The starting design is an 82-residue minibinder set against alcohol dehydrogenase from Blepharisma stoltei.

Target sequence: MAPEEINRLNGVNCYPMAYFTNILLNQFAHRGTRSAVINVSSILGKYPLCGATVYNATKCYNYGFSMAMAHEYKDIADVLTVCPGRVKTNMNVNEKIGFFCPLPDKVAEGALRDLGTRKLSYGAPGHDLTGWSLEFLPESFRIGLSRFLIKKGLFNP

Starting binder sequence: MEDEINVEEFKAHVGDPRVVREEDGLKVYEFVVRDGDDYFIAFVIQSLDGDAMIIQAASSDDPDLFRSLLRLAVERLREAQR

The predicted pose of the binder on its target:
């Protein structure tokens, strides 16, 4: 990967989230009202796997920054980190709508239901199961399984 | 002093925001940081009674999910005013 692409991914995926969130929460800290922040990461930001190393690293950044902010600013804001899995869109026409690949509205509804009560949302029940399964598995097994699924064309991170 | 976002703090870092909606007691700012085909987008949704919500995502995230989040967030803030 070229240095210019590494710089672009960090400059687009990482730094703006920190700039916007920090500036806005500082402005809101003086208002005496409660704000909400929804930061989109990925299940691969919490459980990084093979493939797209720099991109996955930026999602780890998003996840770590957002989770820390949720604790640091808990007195003035509800900060939710959304870590979805695969979502059915027009761009992935070969994917079937299902328990593990729901429509975007289903994921968004779940995230907004979790806002204010949790700091992390997978959005949909299938993504919950995926996240809980990944947490259960040892890291080396997760990596080995992901390599196998990528080789079979069953997983494209 | 607390009803509006101070947009001047952002201009040095990310450029000018765009007001994309100002009605029904809500004001929605759009912030975009772009480099080539990649972009980061944030929406700040602010109600007149002081509640605010920020939604942030990168271009590699699902844009349909981001649009659904924005729509539902606007609906929630509108309902909270009444």
């Amino acid at each position: 990967m070229a240095p210019e692409e590494i710089n672009r991914l960090n400059g687009v995926n990482c730094y703006p989230m920190a700039y916007f969130t920090n500036i806005l929460l500082n402005q809101f800290a003086h208002r005496g009202t409660r704000s909400a922040v929804i930061n989109v990461s990925s299940i691969l930001g919490k459980y990084p796997l093979c493939g797209a190393t720099v991109y996955n690293a930026t999602k780890c950044y998003n996840y770590g920054f957002s989770m820390a902010m949720a604790h640091e600013y808990k007195d003035i804001a509800d900060v939710l980190t959304v870590c979805p899995g695969r979502v059915k869109t027009n761009m992935n026409v070969n994917e079937k709508i299902g328990f593990f690949c729901p429509l975007p509205d289903k994921v968004a509804e779940g995230a907004l239901r979790d806002l204010g009560t949790r700091k992390l949302s997978y959005g949909a029940p299938g993504h919950d199961l995926t996240g809980w399964s990944l947490e259960f598995l040892p890291e080396s097994f997760r990596i080995g399984l992901s390599r196998f699924l990528i080789k079979k064309g069953l997983f494209n991170p | 002093m607390e009803d509006e976002i101070n947009v001047e703090e952002f201009k040095a870092h990310v450029g000018d925001p765009r007001v994309v909606r100002e009605e029904d007691g809500l004001k929605v700012y759009e912030f975009v940081v772009r480099d080539g085909d990649d972009y980061f987008i944030a929406f700040v949704i602010q109600s007149l009674d002081g509640d605010a919500m920020i939604i942030q995502a990168a271009s590699s995230d699902d844009p349909d999910l981001f649009r659904s989040l924005l729509r539902l967030a606007v609906e929630r803030l509108r309902e909270a005013q009444r």

The binder's fourth strand runs alongside a target strand, with A52, I54 and Q56 making backbone hydrogen bonds to target A36, I38 and V40. Its first helix and sheet cover a largely nonpolar target helix, where binder F10, F31 and F40 gather around target F20. Its second helix lies along the target stretch from P104 to L112. Salt bridges join binder D38, D61 and R71 to target R8, K59 and D105, respectively.

All structures here are computed, and each change in binding is a structure prediction model's judgment of the interface, with nothing measured. Every candidate is built on and compared with the best design so far, called the template, and swaps always refer to binder residues.

The first candidate combines E9→W, V14→Y and S60→F. In the template, E9 lies against target I23 and hydrogen-bonds to target Q27, V14 touches target F20, and S60 touches target Y55. Predicted binding is unchanged. W9 moves to target Y19 and F60 adds target L9, but Y14 finds no lasting partner and binder F10 loses target I23 and L24. The gains and losses may cancel.

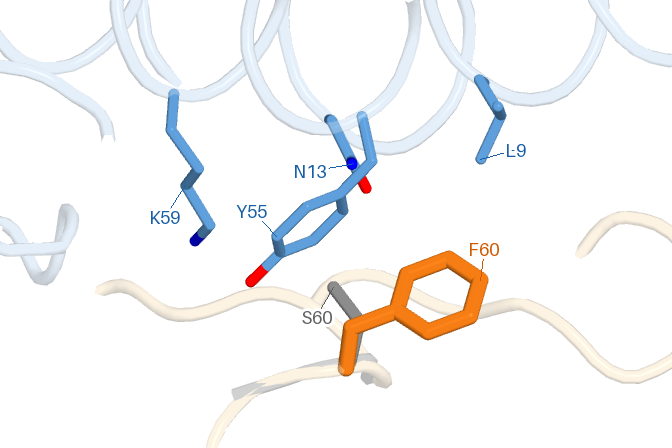
S60→F near target L9, N13, Y55 and K59, with the old side chain gray, the new one orange and target residues blue. Only one of the repeated predictions is pictured each time, with dashes for its possible hydrogen bonds; the discussion ignores those that don't recur across predictions.

S68→K replaces a second-helix serine that touches target P104 and hydrogen-bonds to target D105. The modelled interaction stays about as strong. The lysine forms a salt bridge with D105 but leaves P104, and binder L65 loses target P84. Trading one polar link for another at the same aspartate probably offers little net gain.

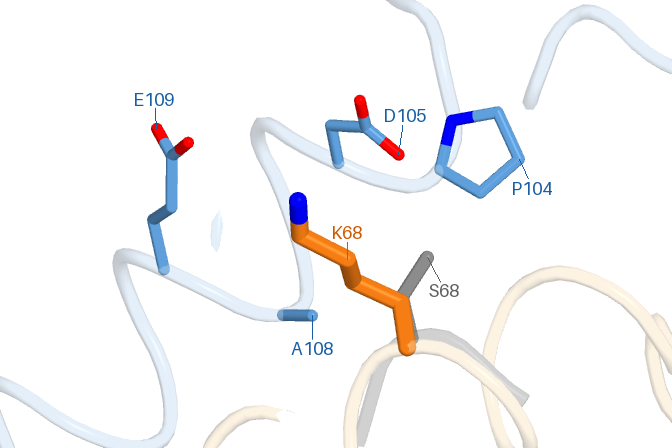
S68→K beside target P104, D105, A108 and E109.

D62→N removes the charge from a loop residue that rests against target V87. Predicted affinity holds steady. The asparagine only grazes V87, which suggests that neither this contact nor the negative charge contributes much.

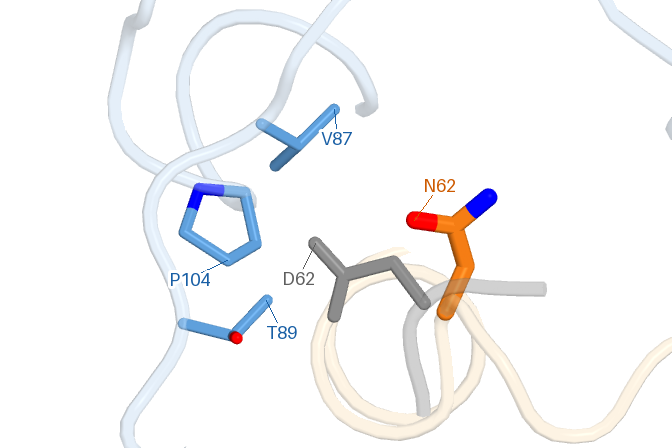
D62→N with target V87, T89 and P104.

The next candidate carries E9→G, I54→H and L72→R. Besides E9's link to target Q27, these affect I54, which sits among target L24, F28 and V37, and L72, which lies on target A108, E109 and L112. Predicted affinity decreases. G9 has no persistent contact, and H54 keeps the strand pairing but loses F28. R72 retains its neighbors and bridges to target D105, while binder S68 loses its hydrogen bond there. A polar ring in a nonpolar site and a helix-weakening glycine are both plausible causes, but their effects cannot be separated.

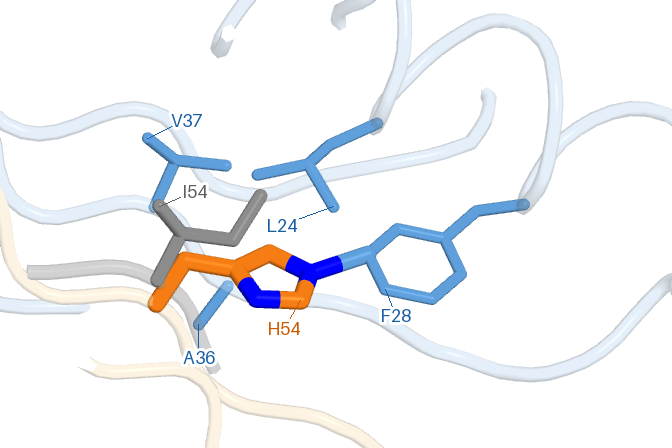
I54→H among target L24, F28, A36 and V37.

D61→E lengthens a loop aspartate that touches target V40 and forms a salt bridge with target K59. The swap is predicted to leave binding much as it is. The glutamate merely skims target Y55, K59 and M91, while binder V14 picks up target P16 and binder Q56 picks up target F20. The salt bridge appears dispensable, or these small adjustments compensate for it.

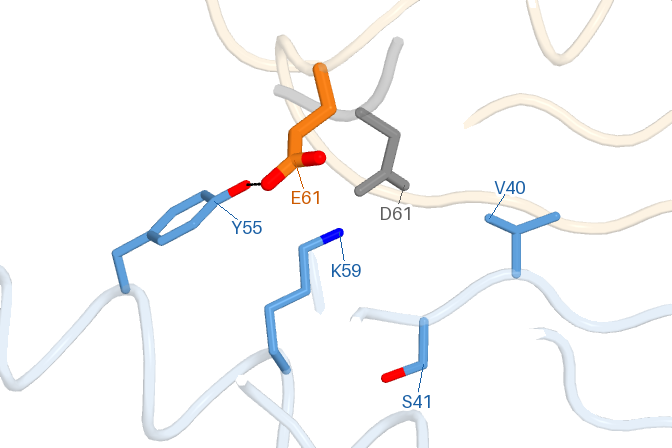
D61→E near target V40, S41, Y55 and K59.

F10→I, Y39→K and D62→V are tested together. F10 spans target F20, I23 and L24, Y39 is at the fringe of target V12, and D62 meets target V87. Predicted binding is again unchanged. I10 reaches only F20, and the other two positions keep their former contacts. The full spread of the ring at position 10 seems unnecessary in this combination.

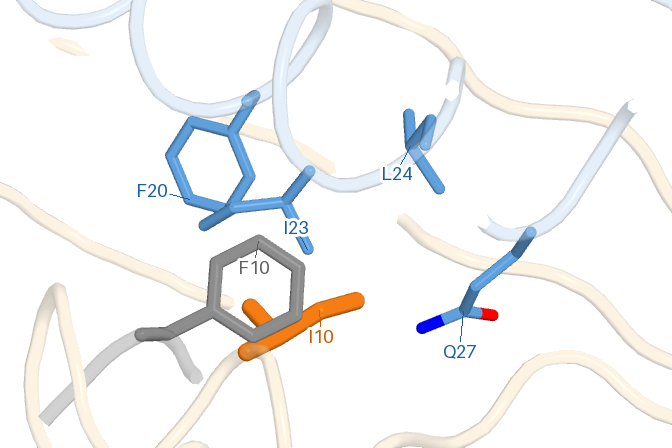
F10→I facing target F20, I23, L24 and Q27.

F40→R changes a third-strand residue whose ring lies across target V12, P16, M17 and F20. The modelled interaction gets weaker. The arginine has no consistent contact with the target, and binder S60 and L65 lose target Y55 and P84, although binder D64 gains target T89. This nonpolar patch offers no partner for a positive charge, and losing the ring that covers it is the likely cost.

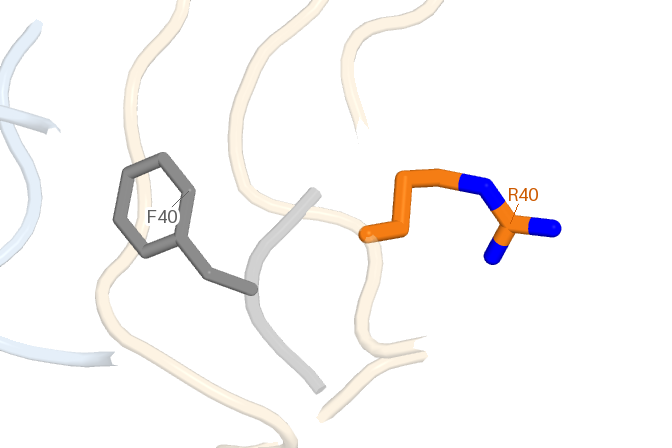
F40→R, with the old binder laid onto the new pose and no target residue near enough to be drawn.

Another candidate joins F10→G, F31→Y and R76→V. F10 covers target F20, I23 and L24, F31 also meets F20, and R76 hydrogen-bonds to the backbone of target L112. There is no clear change in predicted affinity. G10 and V76 are out of contact, and the hydrogen bonds from binder N6 and E9 to target Q27 disappear. Y31 now reaches L24 as well as F20 and may partly stand in for the missing ring, though the contacts do not fully explain why so much loss is tolerated.

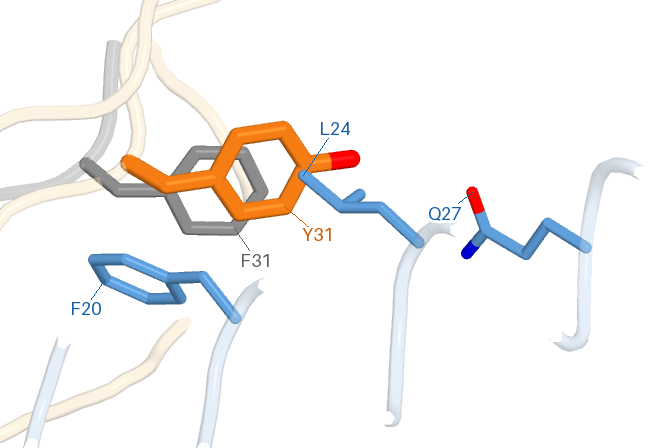
F31→Y next to target F20, L24 and Q27.

I54→M puts a longer, flexible side chain at the paired-strand position that faces target L24, F28 and V37. The modelled interaction is neither stronger nor weaker. The methionine keeps the backbone bonds and exchanges F28 for target F20 and T21, while binder G50 loses a hydrogen bond to target T33. The site evidently accommodates another nonpolar residue, but extra reach brings no apparent benefit.

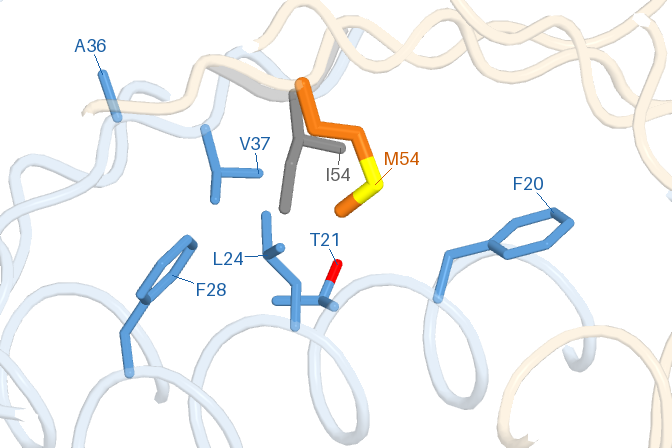
I54→M surrounded by target F20, T21, L24, F28, A36 and V37.

Q46→V alters a third-strand residue that only brushes target R31. Predicted binding stays level. The valine is just as marginal, so this position probably lies too far out to matter much.

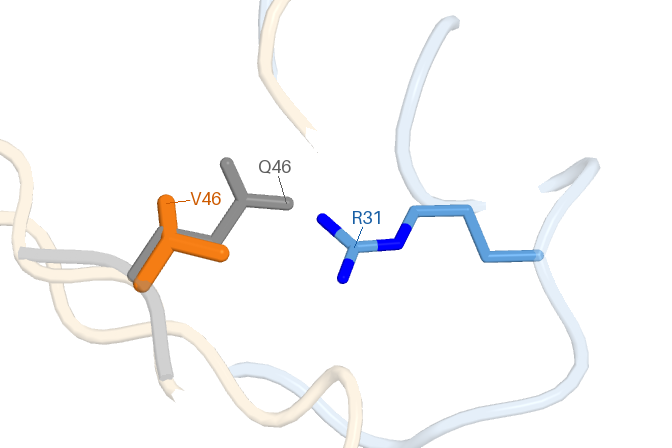
Q46→V with target R31.

I54→V shortens the isoleucine facing target L24, F28 and V37 by one carbon. This swap is predicted to boost binding, and the candidate becomes the template. The valine keeps L24, V37 and the backbone bonds to target A36 and I38 while giving up F28, so added contact does not explain the gain. Valine favors strands, and its compact shape may let the paired strands settle together more easily than isoleucine, methionine or histidine does.

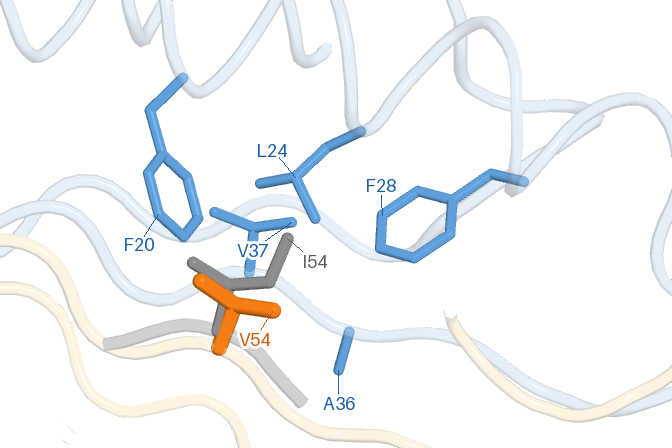
I54→V among target F20, L24, F28, A36 and V37.

On the V54 template, the next swaps are D3→I, L65→K and R71→I. D3 hydrogen-bonds to the target loop at R31 and G32 and touches T33, L65 lies against target V107 and A108, and R71 pairs with target D105. Predicted binding is reduced. I3 keeps only the backbone bond to R31, K65 turns to target T89, and I71 has no partner. Each swap mismatches its surroundings, removing a polar link or putting charge on a nonpolar surface, so any of them could contribute.

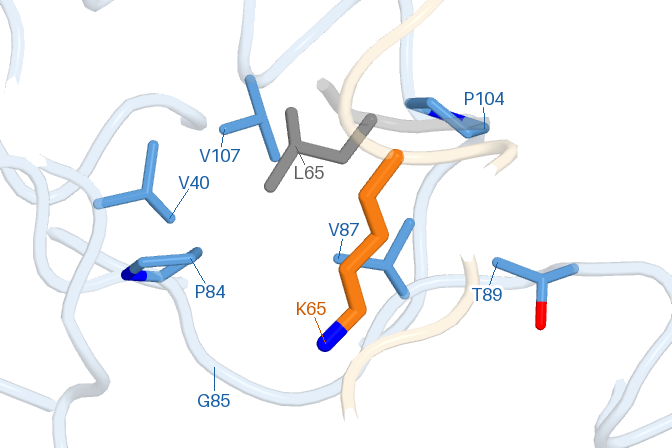
L65→K with target V40, P84, G85, V87, T89, P104 and V107.

A80→T enlarges a residue near the end of the second helix that lightly touches target R34. Predicted affinity is essentially the same. The threonine makes no sustained contact, consistent with a position outside the working interface.

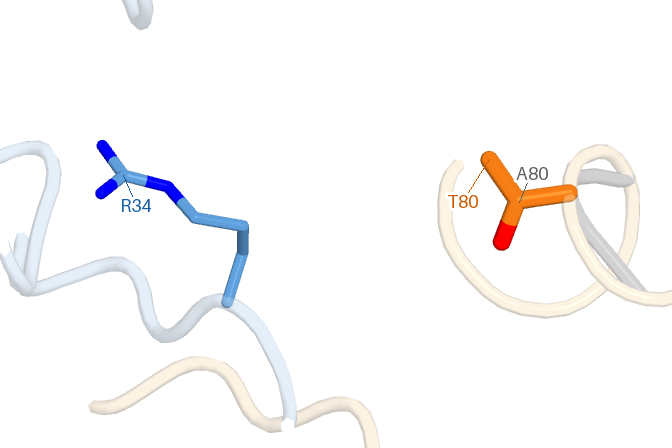
A80→T near target R34.

F40→P replaces the ring covering target V12, P16, M17 and F20. The swap is predicted to diminish binding. The proline does not engage the target, and binder D38 loses its salt bridge to target R8. Binder Y39 and I41 move onto V12 and P16 without making up the difference. As with arginine, loss of the ring is the likely cause, and proline may also distort the strand.

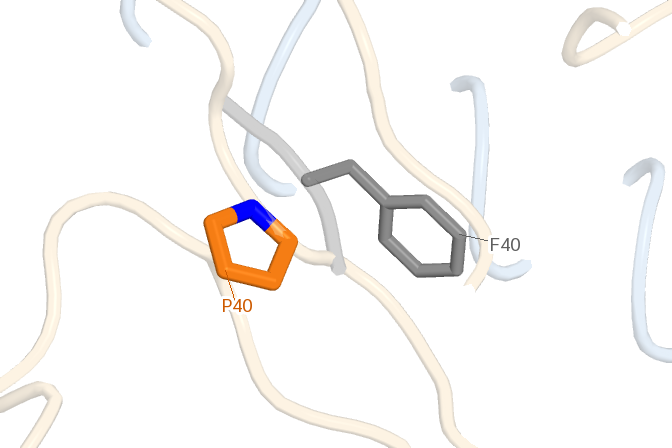
F40→P, with the old binder superimposed on the new pose and no target residue close enough to be drawn.

D64→T places a short, neutral side chain where the second helix meets target P104. The modelled interaction keeps its strength. The threonine touches the same proline and nothing new, suggesting that this contact does not need a charge.

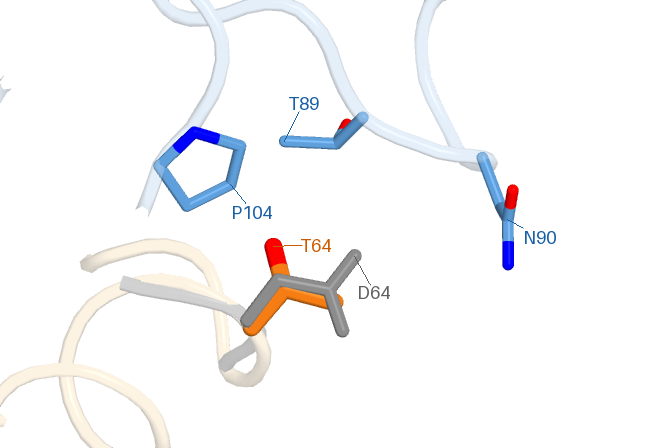
D64→T beside target T89, N90 and P104.

E4→D, D38→E and L69→P come as a set. E4 lies at the edge of target Q27, D38 forms a salt bridge with target R8 and touches target V12, and L69 meets target A108 from the middle of the second helix. Predicted affinity decreases sharply. D4 remains peripheral, E38 adds target L9 but loses the salt bridge, and P69 still touches A108. On the paired strand, binder M53 loses target A36 and L115, and binder V54 loses target V37. A proline that disrupts the helix and disturbs the neighboring strand is a plausible cause, although the lost salt bridge may share the blame.

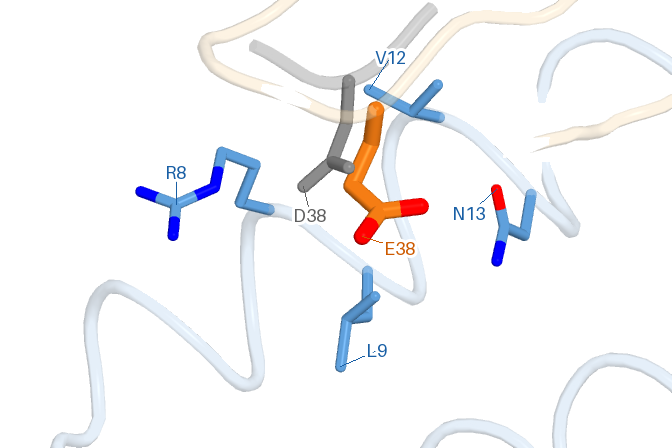
D38→E with target R8, L9, V12 and N13.

A further candidate combines D3→N, V14→F and D64→E. In the template, D3 engages target R31, G32 and T33, V14 touches target F20, and D64 touches target P104. Predicted binding is improved, and this becomes the template. N3 preserves the loop contacts, and F14 spreads over target P16, Y19 and F20, while binder V33 loses P16. E64 keeps P104, reaches target T89 and hydrogen-bonds to both the backbone and side chain of target N90, which the shorter aspartate and threonine do not. Wider nonpolar cover and new hydrogen bonds could both help, but no swap is isolated. Tyrosine at position 14 made no lasting contact in a different combination, so a ring alone is no guarantee.

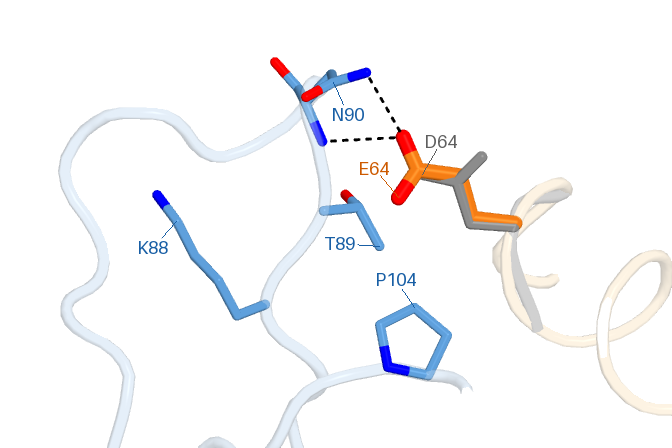
D64→E alongside target K88, T89, N90 and P104.

This design is the best overall. It carries D3→N, V14→F, I54→V and D64→E, has a confidently modelled interface, and is predicted to bind more strongly than the starting design.

Final binder sequence: MENEINVEEFKAHFGDPRVVREEDGLKVYEFVVRDGDDYFIAFVIQSLDGDAMVIQAASSDDPELFRSLLRLAVERLREAQR

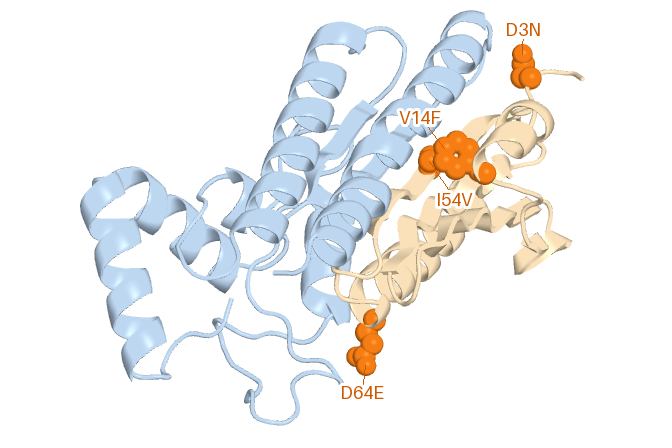
The whole final complex, with the target pale blue, the binder pale orange and the side chains that differ from the start as orange spheres.

For this target, the predictions favor a binder that pairs a strand with target A36 through V40 and covers the nonpolar helix face around target P16, F20 and L24. Binder position 54 does best with a compact nonpolar side chain, and valine there is the only gain traced to a single swap. Position 40 favors the large nonpolar ring of phenylalanine over either replacement tried. Phenylalanine at 14, a glutamate at 64 long enough to reach target N90, and a small polar residue at 3 are favored as a group.

The predictions also support keeping nonpolar residues at binder positions 65, 69 and 72, along with the salt bridges from binder D38 to target R8 and from binder R71 to target D105, though these were altered only in combinations. Binder positions 10, 46, 61, 62, 68 and 80 tolerate the swaps tried without a predicted gain. The changes to avoid are charged or polar side chains on the nonpolar patches and proline within the binder's strands or helices. An added salt bridge or a wider set of contacts does not by itself raise predicted affinity.